Mutating a minibinder against a Pyricularia 3CxxC-type protein

The target was a 3CxxC-type domain-containing protein from Pyricularia.

Target sequence: MFPLLHPQIVDAVGKDICPAWENNAQQDGPCTNDYDTNVSGEFRCSNRACSKVWGSGLVAIRIMAFDDNRYNAIVYNQHCKKCNSLGIMKLDEARYVERVSYRLKKWAGVRQETPLYQAKSSPPHMDKLCEGCIQGHCRQGKRDDLISGFQNLAFS

Starting binder: SSEERDRSIFNKLEDELEYSVENGDEEGARRVARIIQRFLDRLEGTNPELAREFRRQFKREFPRYFPQ

Computed backbone of the complex, before any changes:
Amino acid sequence: MFPLLHPQIVDAVGKDICPAWENNAQQDGPCTNDYDTNVSGEFRCSNRACSKVWGSGLVAIRIMAFDDNRYNAIVYNQHCKKCNSLGIMKLDEARYVERVSYRLKKWAGVRQETPLYQAKSSPPHMDKLCEGCIQGHCRQGKRDDLISGFQNLAFS
Amino acid sequence: SSEERDRSIFNKLEDELEYSVENGDEEGARRVARIIQRFLDRLEGTNPELAREFRRQFKREFPRYFPQ
């Protein structure tokens, strides 16, 4: 969680809404909405004997809304491919602010164009190394199954 | 109700389309857009007013993927 980025979220949403950071670490209360997407970051392996570094454009994030314009966002960690130790994350803060503020404004009914980002070639997403996939909040690990499920519902 | 179910399905499909666009997954976006179109065609037969509402929303939010 990155509560210190809240002032930047407030600046980014402007006058459209007045968001408040939800400090409850358990996040076990009613969630009025949520959305799973991706942000970017760099990781360093926490195993000092390894010290591998890797970047990711597919860092899982769950953005949650609560009553009274309260929100929270969970950015999920990744494991080192070499030794399976947890990473130490250096978040791309600008990407985080843009993703969270866009989502909050969209939920408030503020008209926006969805940004079109140039696709980057990425290594295959490794579900067992992604904490978002383990917790069930990563679309990258389940895209084909989700799309096939909706296709079946649409024809039933 | 069936209208509540249909709104839930449409909203989830639009979320999947939006996710594809956010990540530059044009192939995934076209797949989801085709599924939305098929869903709306089927909905036209059972609830044409709701299908019209969803088509307006789809065209407004994702004009690049709406049929010409």
């Amino acid at each position: 969680m990155f509560p210190l980025l809240h002032p930047q979220i407030v600046d980014a949403v402007g006058k459209d809404i007045c968001p408040a950071w939800e400090n409850n670490a358990q996040q076990d209360g009613p969630c009025t909405n949520d959305y799973d997407t991706n942000v970017s970051g760099e990781f360093r392996c926490s195993n000092r004997a390894c010290s591998k570094v890797w970047g990711s454009g597919l860092v899982a994030i769950r953005i949650m809304a609560f009553d009274d314009n309260r929100y929270n966002a969970i950015v999920y960690n990744q494991h080192c491919k070499k030794c399976n130790s947890l990473g130490i994350m250096k978040l791309d803060e600008a990407r985080y602010v843009e993703r969270v503020s866009y989502r909050l404004k969209k939920w408030a009914g503020v008209r926006q164009e969805t940004p079109l980002y140039q696709a980057k070639s990425s290594p295959p997403h490794m579900d067992k190394l992604c904490e978002g996939c383990i917790q069930g909040h990563c679309r990258q690990g389940k895209r084909d199954d989700l799309i096939s499920g909706f296709q079946n519902l649409a024809f039933s | 109700s069936s209208e509540e179910r249909d709104r839930s399905i449409f909203n989830k499909l639009e979320d999947e389309l939006e996710y594809s666009v956010e990540n530059g997954d044009e192939e995934g976006a076209r797949r989801v857009a085709r599924i939305i179109q098929r869903f709306l065609d089927r909905l036209e037969g059972t609830n044409p007013e709701l299908a019209r509402e969803f088509r307006r929303q789809f065209k407004r939010e994702f004009p690049r993927y709406f049929p010409q």

Every structure and effect reported here came from computational prediction, not measurement.

Engineered into the starting binder, the first baseline, Y19Q/I35Y/R38Q loosened predicted binding. Binder Y19, on helix 1, had lain against target T37, N38, R139 and R143 and hydrogen-bonded to target Y35, N38 and Q140. On helix 2, binder I35 and R38 had touched target Q151 and F155. Losing the well-connected ring was a plausible cause, but the mutations came together and the variant could not be placed reliably.

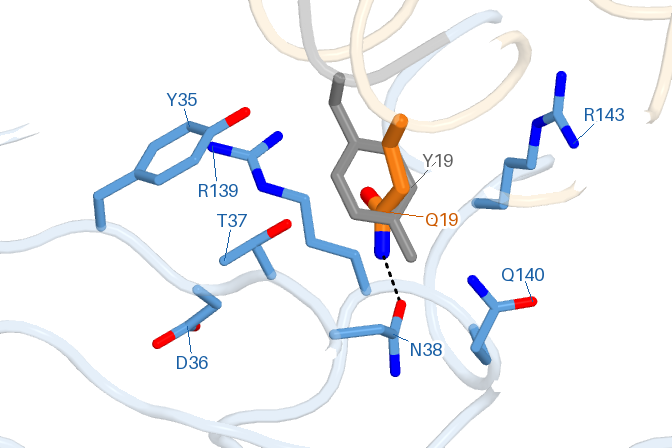
Y19Q, with the old side chain gray, the new one orange, and target residues including Y35, N38 and Q140 blue. These views use one predicted model apiece and draw its polar contacts as dashes; the text goes by what most predictions agree on, which may be fewer bonds.

Next to the baseline, the L13P/V32A variant was predicted to bind worse. Binder L13 had rested on target F150, and binder V32 on target I147. The new arrangement was uncertain, but proline may have disrupted helix 1 while alanine shrank a hydrophobic contact.

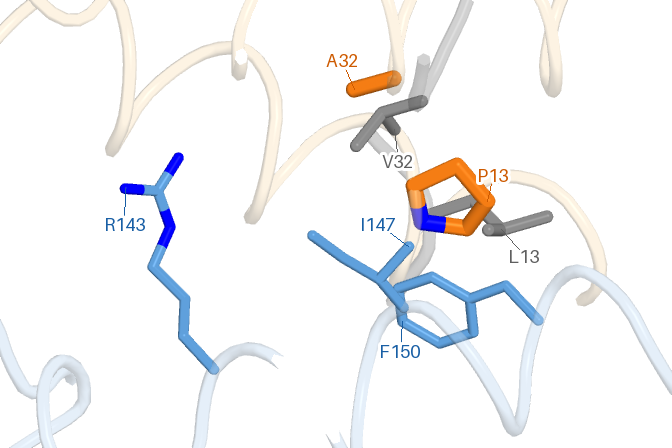
L13P/V32A with target R143, I147 and F150.

The prediction for F62Y was unchanged binding. This binder loop residue grazed target T114, and tyrosine added only a faint contact with target K106.

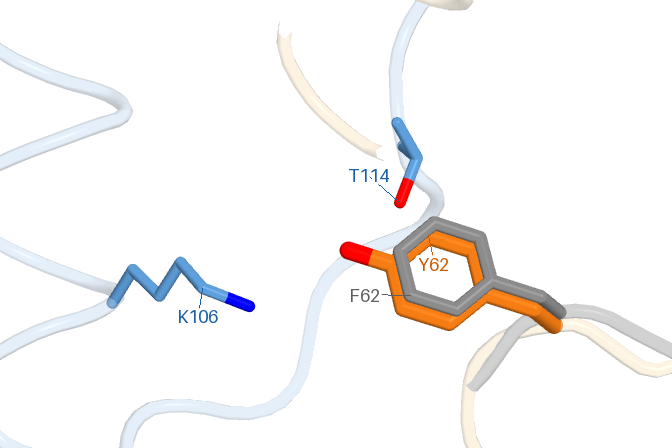
F62Y with target K106 and T114.

Built into the baseline, R7E/R64K preserved predicted binding. Binder position 7 had no lasting target contact either way, and lysine at 64 gave up only a brush with target L116.

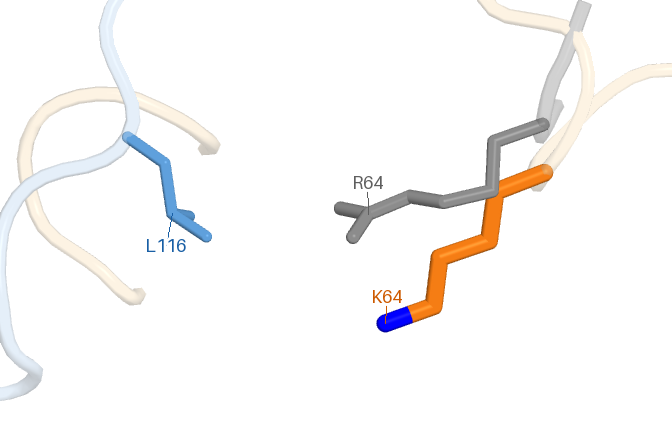
R64K with target L116.

The R31L/E61D variant was modelled to bind about as well as the baseline. Binder R31 and E61 had formed salt bridges with target D144 and K106, respectively. Both bridges went, though leucine still touched target I147 and aspartate made a backbone hydrogen bond with target T114. The bridges were perhaps dispensable, or offset by a new one between binder D25 and target R143.

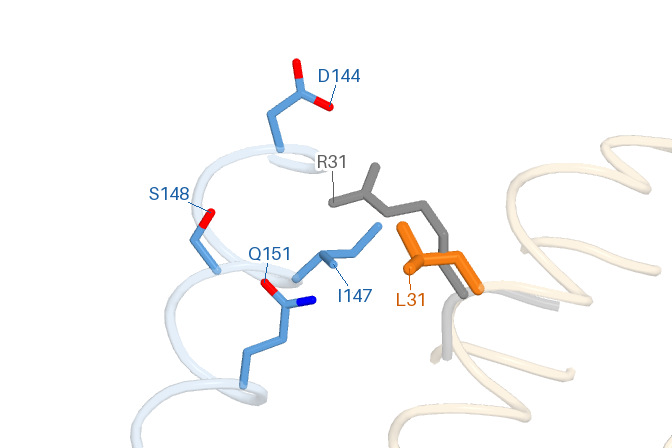
R31L with target D144 and I147.

E16D/Y19E/E22G was expected to weaken binding. Binder E16 had paired with target R139 and R143, while binder E22 had paired with target R99 and R103 and hydrogen-bonded to target Y35 and T37. Shortening one acid, deleting the other and removing the ring at 19 probably stripped helix 1 of much of its grip, although no dependable structure emerged.

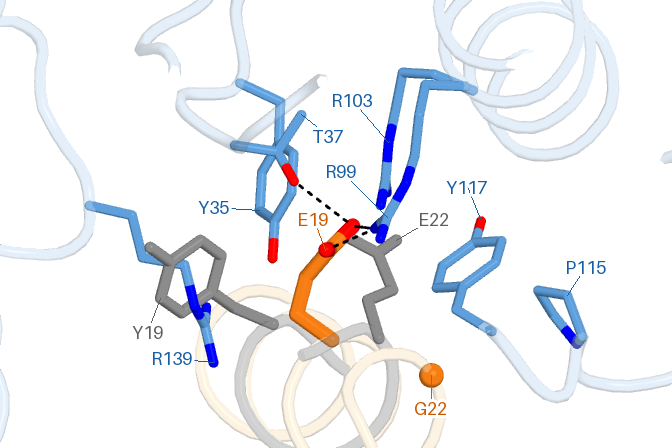
Y19E/E22G with target Y35, T37, R99 and R139.

Introduced into the baseline, R64H maintained predicted binding. The binder's loop arginine had only skimmed target L116, suggesting little to lose. Where the histidine sat was uncertain.

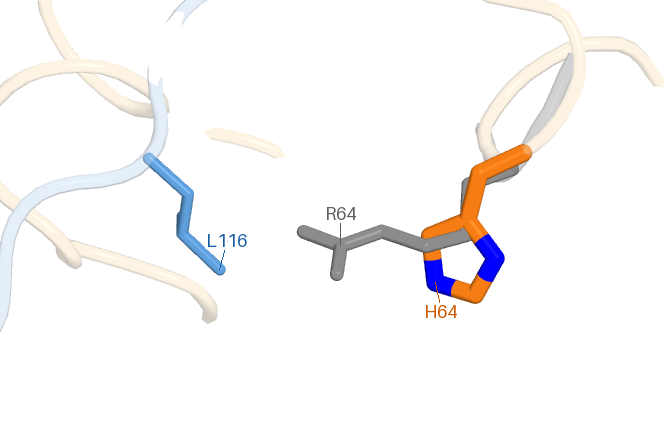
R64H with target L116.

Compared with the baseline, the Y19H/N23V/R31K variant was predicted to bind worse. Its placement was unreliable, but binder N23 had made only glancing contacts, and the salt bridge from binder R31 had already seemed expendable. Suspicion again fell on binder Y19, whose reach histidine cannot match.

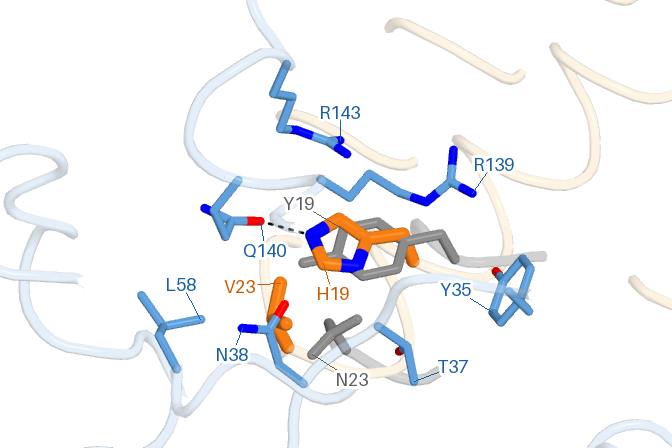
Y19H/N23V with target N38, L58 and Q140.

R31K alone was expected to leave binding unchanged. Lysine stayed against target I147 but lost the salt bridge to target D144. That pointed to binder position 19, 23 or both as the source of the previous step's loss.

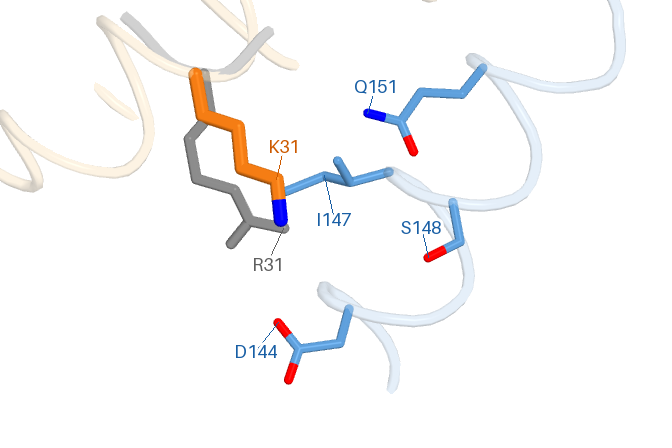
R31K with target D144 and I147.

Engineered into the baseline, still the starting binder, N23M tightened predicted binding and was carried forward. Near the end of helix 1, asparagine had lightly touched target N38, L58 and Q140. The longer, flexible methionine also brushed target R99, Q118 and A119. Elsewhere, binder D25 paired with target R143, and binder R60 no longer sat near the like charge of target R111. These small shifts did not clearly explain the gain.

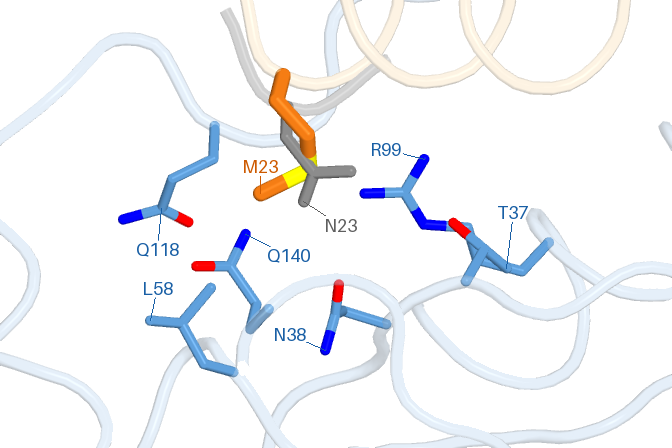
N23M with target N38, L58, R99 and Q118.

Next to this new baseline, the R60E variant was predicted to bind equally well. The arginine on binder helix 3 had no stable partner, whereas glutamate formed a salt bridge with target R111. The added charge pair was apparently not enough by itself, and the baseline stayed put.

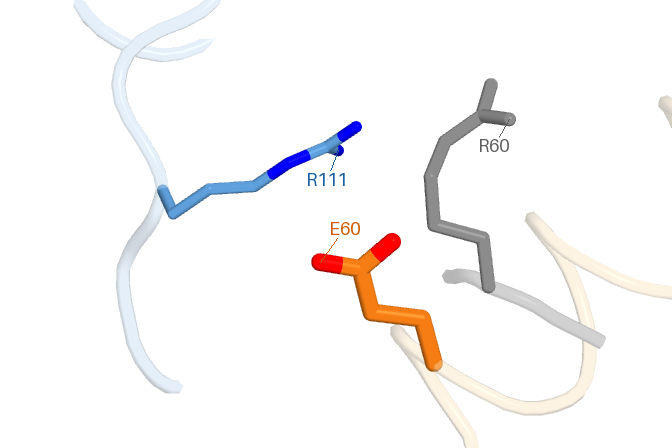
R60E with target R111.

The prediction for E18Q/R60E was much stronger binding, and the pair joined the baseline. Binder E18 had formed salt bridges with target R103 and K106 and a hydrogen bond with target Y102. Neutral glutamine instead lay against target Y35 and Y102 and hydrogen-bonded to T114 in a target loop. Binder E14 and D15 took over target K106 and R103, binder V21 met target Y117, and binder E60 touched target R111.

Since R60E alone had done little, E18Q seemed decisive, either independently or in partnership with it. An amide can donate hydrogen bonds where a carboxylate cannot, which may have helped it engage the loop while neighbouring acids satisfied the target's positive charges.

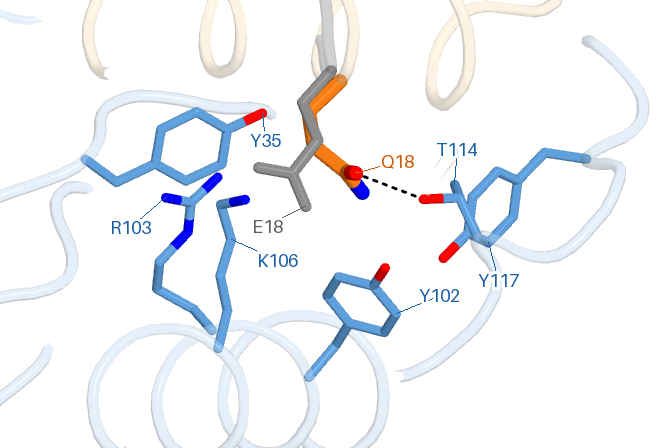
E18Q with target Y35, Y102, R103, K106 and T114.

Added to that baseline, E4A preserved predicted binding and was not kept. Neither side chain, near the start of binder helix 1, made a lasting target contact.

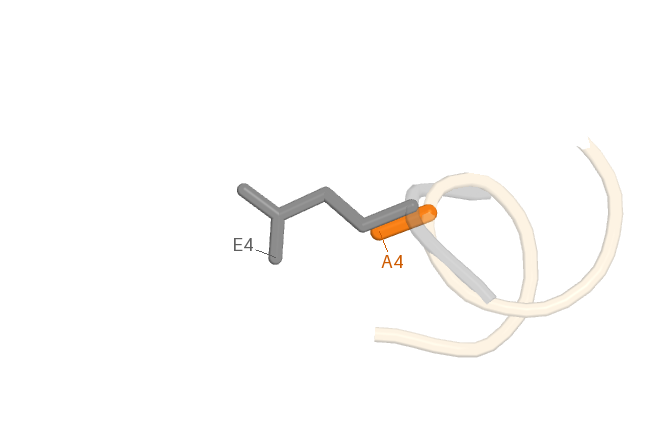
E4A, with no target residue close enough to draw.

Against the baseline, the E22Q variant was predicted to bind far worse. Glutamine stayed beside target R99 but lost the salt bridge to it, along with the hydrogen bonds to target Y35 and T37. Binder Q18 also let go of target T114. Because glutamate and glutamine are nearly the same size, this single mutation strongly suggested that the site needed a carboxylate.

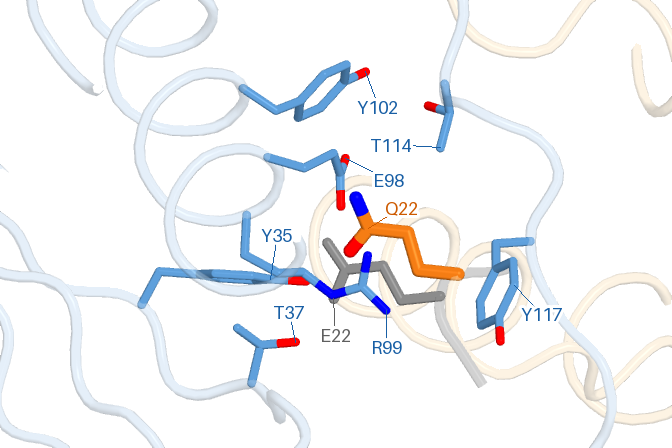
E22Q with target Y35, T37 and R99.

Q18I/E22F/M23Y was expected to weaken binding greatly. Isoleucine touched target Y102 and K106 but lost the hydrogen bond to target T114, and tyrosine gave up methionine's contact with target N38. Phenylalanine spread across target R99, Y102, T114, P115 and Y117 without any of the acid's polar bonds. Hydrophobic bulk apparently could not replace that network, though the blame could not be divided.

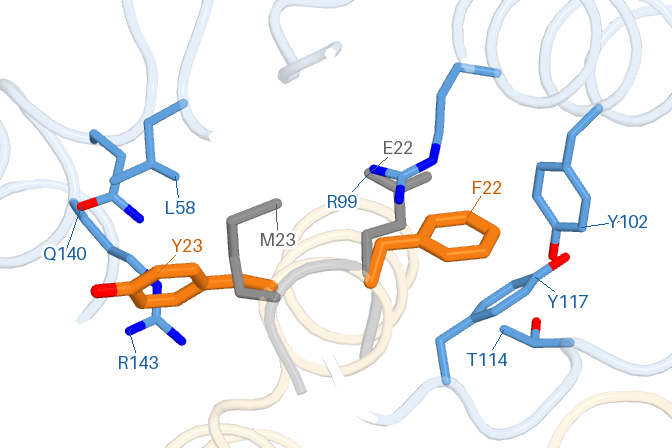
E22F/M23Y with target L58, R99, Y102 and Y117.

Placed in the baseline, E22P sharply loosened predicted binding. Proline gained a backbone hydrogen bond with target Y117 but lost the polar bonds to target Y35, T37 and R99. The missing carboxylate was again the likely cause, perhaps compounded by strain in the binder helix.

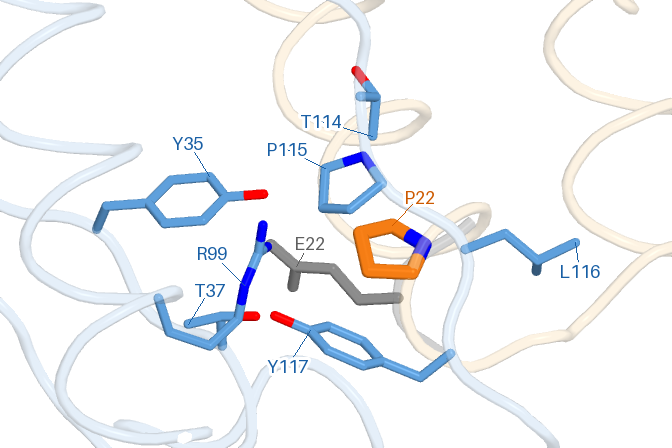
E22P with target Y35, T37, R99 and Y117.

Next to the baseline, the I9L/E14N/F62Y variant was predicted to bind better, and it replaced that design. Binder I9 had touched target L153, while leucine reached target F150 too, plausibly fitting this hydrophobic helix face better. Asparagine at 14 surrendered the salt bridge to target K106, but binder E61 settled against that lysine and hydrogen-bonded to target Y102. Tyrosine at 62 stayed on target T114. F62Y had been neutral in the starting binder, and no single mutation could be credited here.

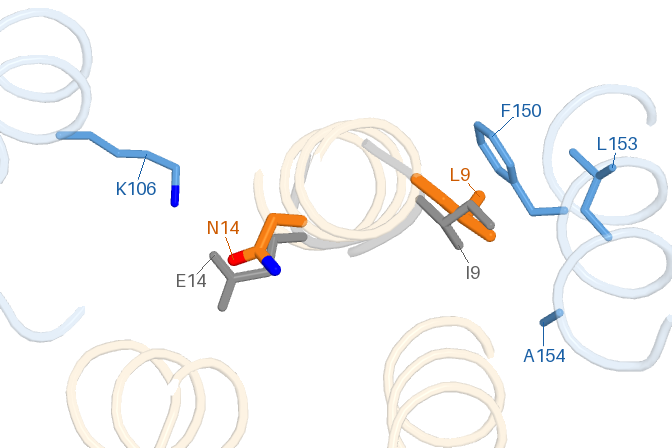
I9L/E14N with target K106, F150 and L153.

The prediction for E22D/M23D was unchanged binding, so the baseline stood. Although shorter, aspartate at 22 retained the hydrogen bonds to target Y35 and T37 and the salt bridge to target R99, supporting the idea that charge mattered more than length. Aspartate at 23 traded contacts with target N38 and K120 for a hydrogen bond to target Q140.

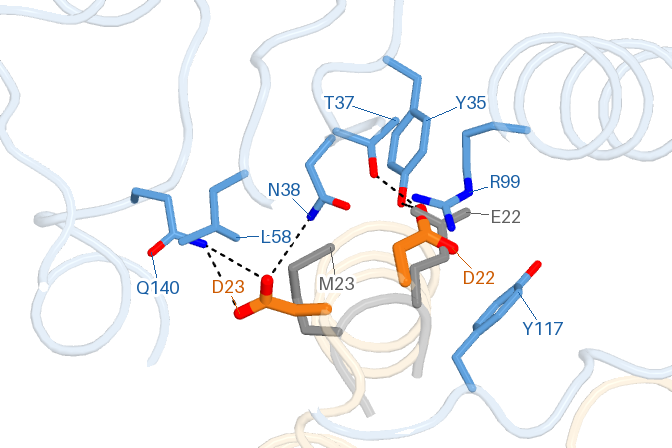
E22D/M23D with target Y35, T37, R99 and Q140.

Engineered into the baseline, V21Y/I35L loosened predicted binding and was dropped. Binder V21 had sat against target T114 and Y117, whereas tyrosine lay along target T114, P115 and L116. Binder E61 also lost its hydrogen bond to target Y102. Leucine at 35 kept the contact with target Q151, so the bulky ring was the likelier, though unproven, cause.

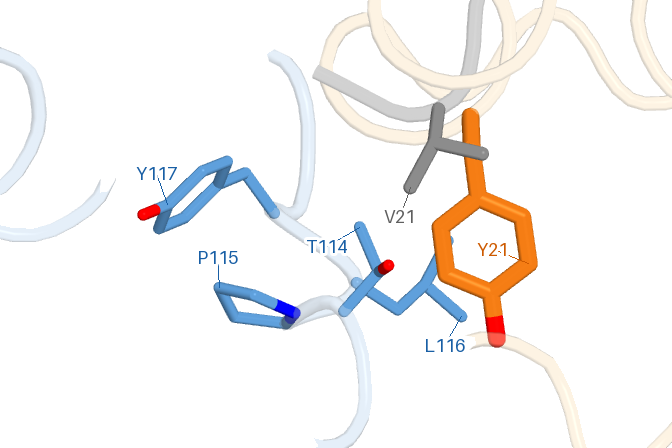
V21Y with target T114, P115, L116 and Y117.

The best design overall carried I9L/E14N/E18Q/N23M/R60E/F62Y. It was predicted to bind far better than the starting binder, with a confidently modelled interface.

Final binder: SSEERDRSLFNKLNDELQYSVEMGDEEGARRVARIIQRFLDRLEGTNPELAREFRRQFKEEYPRYFPQ

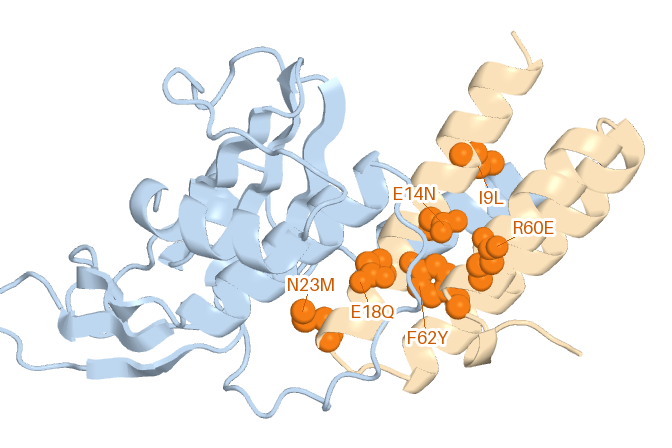
The final complex, with the target pale blue, the binder pale orange and the mutated side chains as orange spheres.

For this target, the predictions favored an interface carried by binder helix 1. The clearest need was an acid at position 22, facing target Y35, T37 and R99. Around it they favored glutamine at 18 to reach target T114 (tested alongside glutamate at 60, near target R111), a compact valine at 21, and methionine at 23, where aspartate was also tolerated together with E22D. Tyrosine at 19 looked worth keeping, though it was never mutated alone. Leucines at 9 and 13 covered the hydrophobic patch around target F150, and acids at 15, 16 and 25 met target arginines.

Binder positions 4, 7, 31 and 64 tolerated the substitutions tried. The predictions argued against any uncharged replacement tested at 22 and, less directly, against proline in helix 1, losing the tyrosine at 19, or a large ring at 21.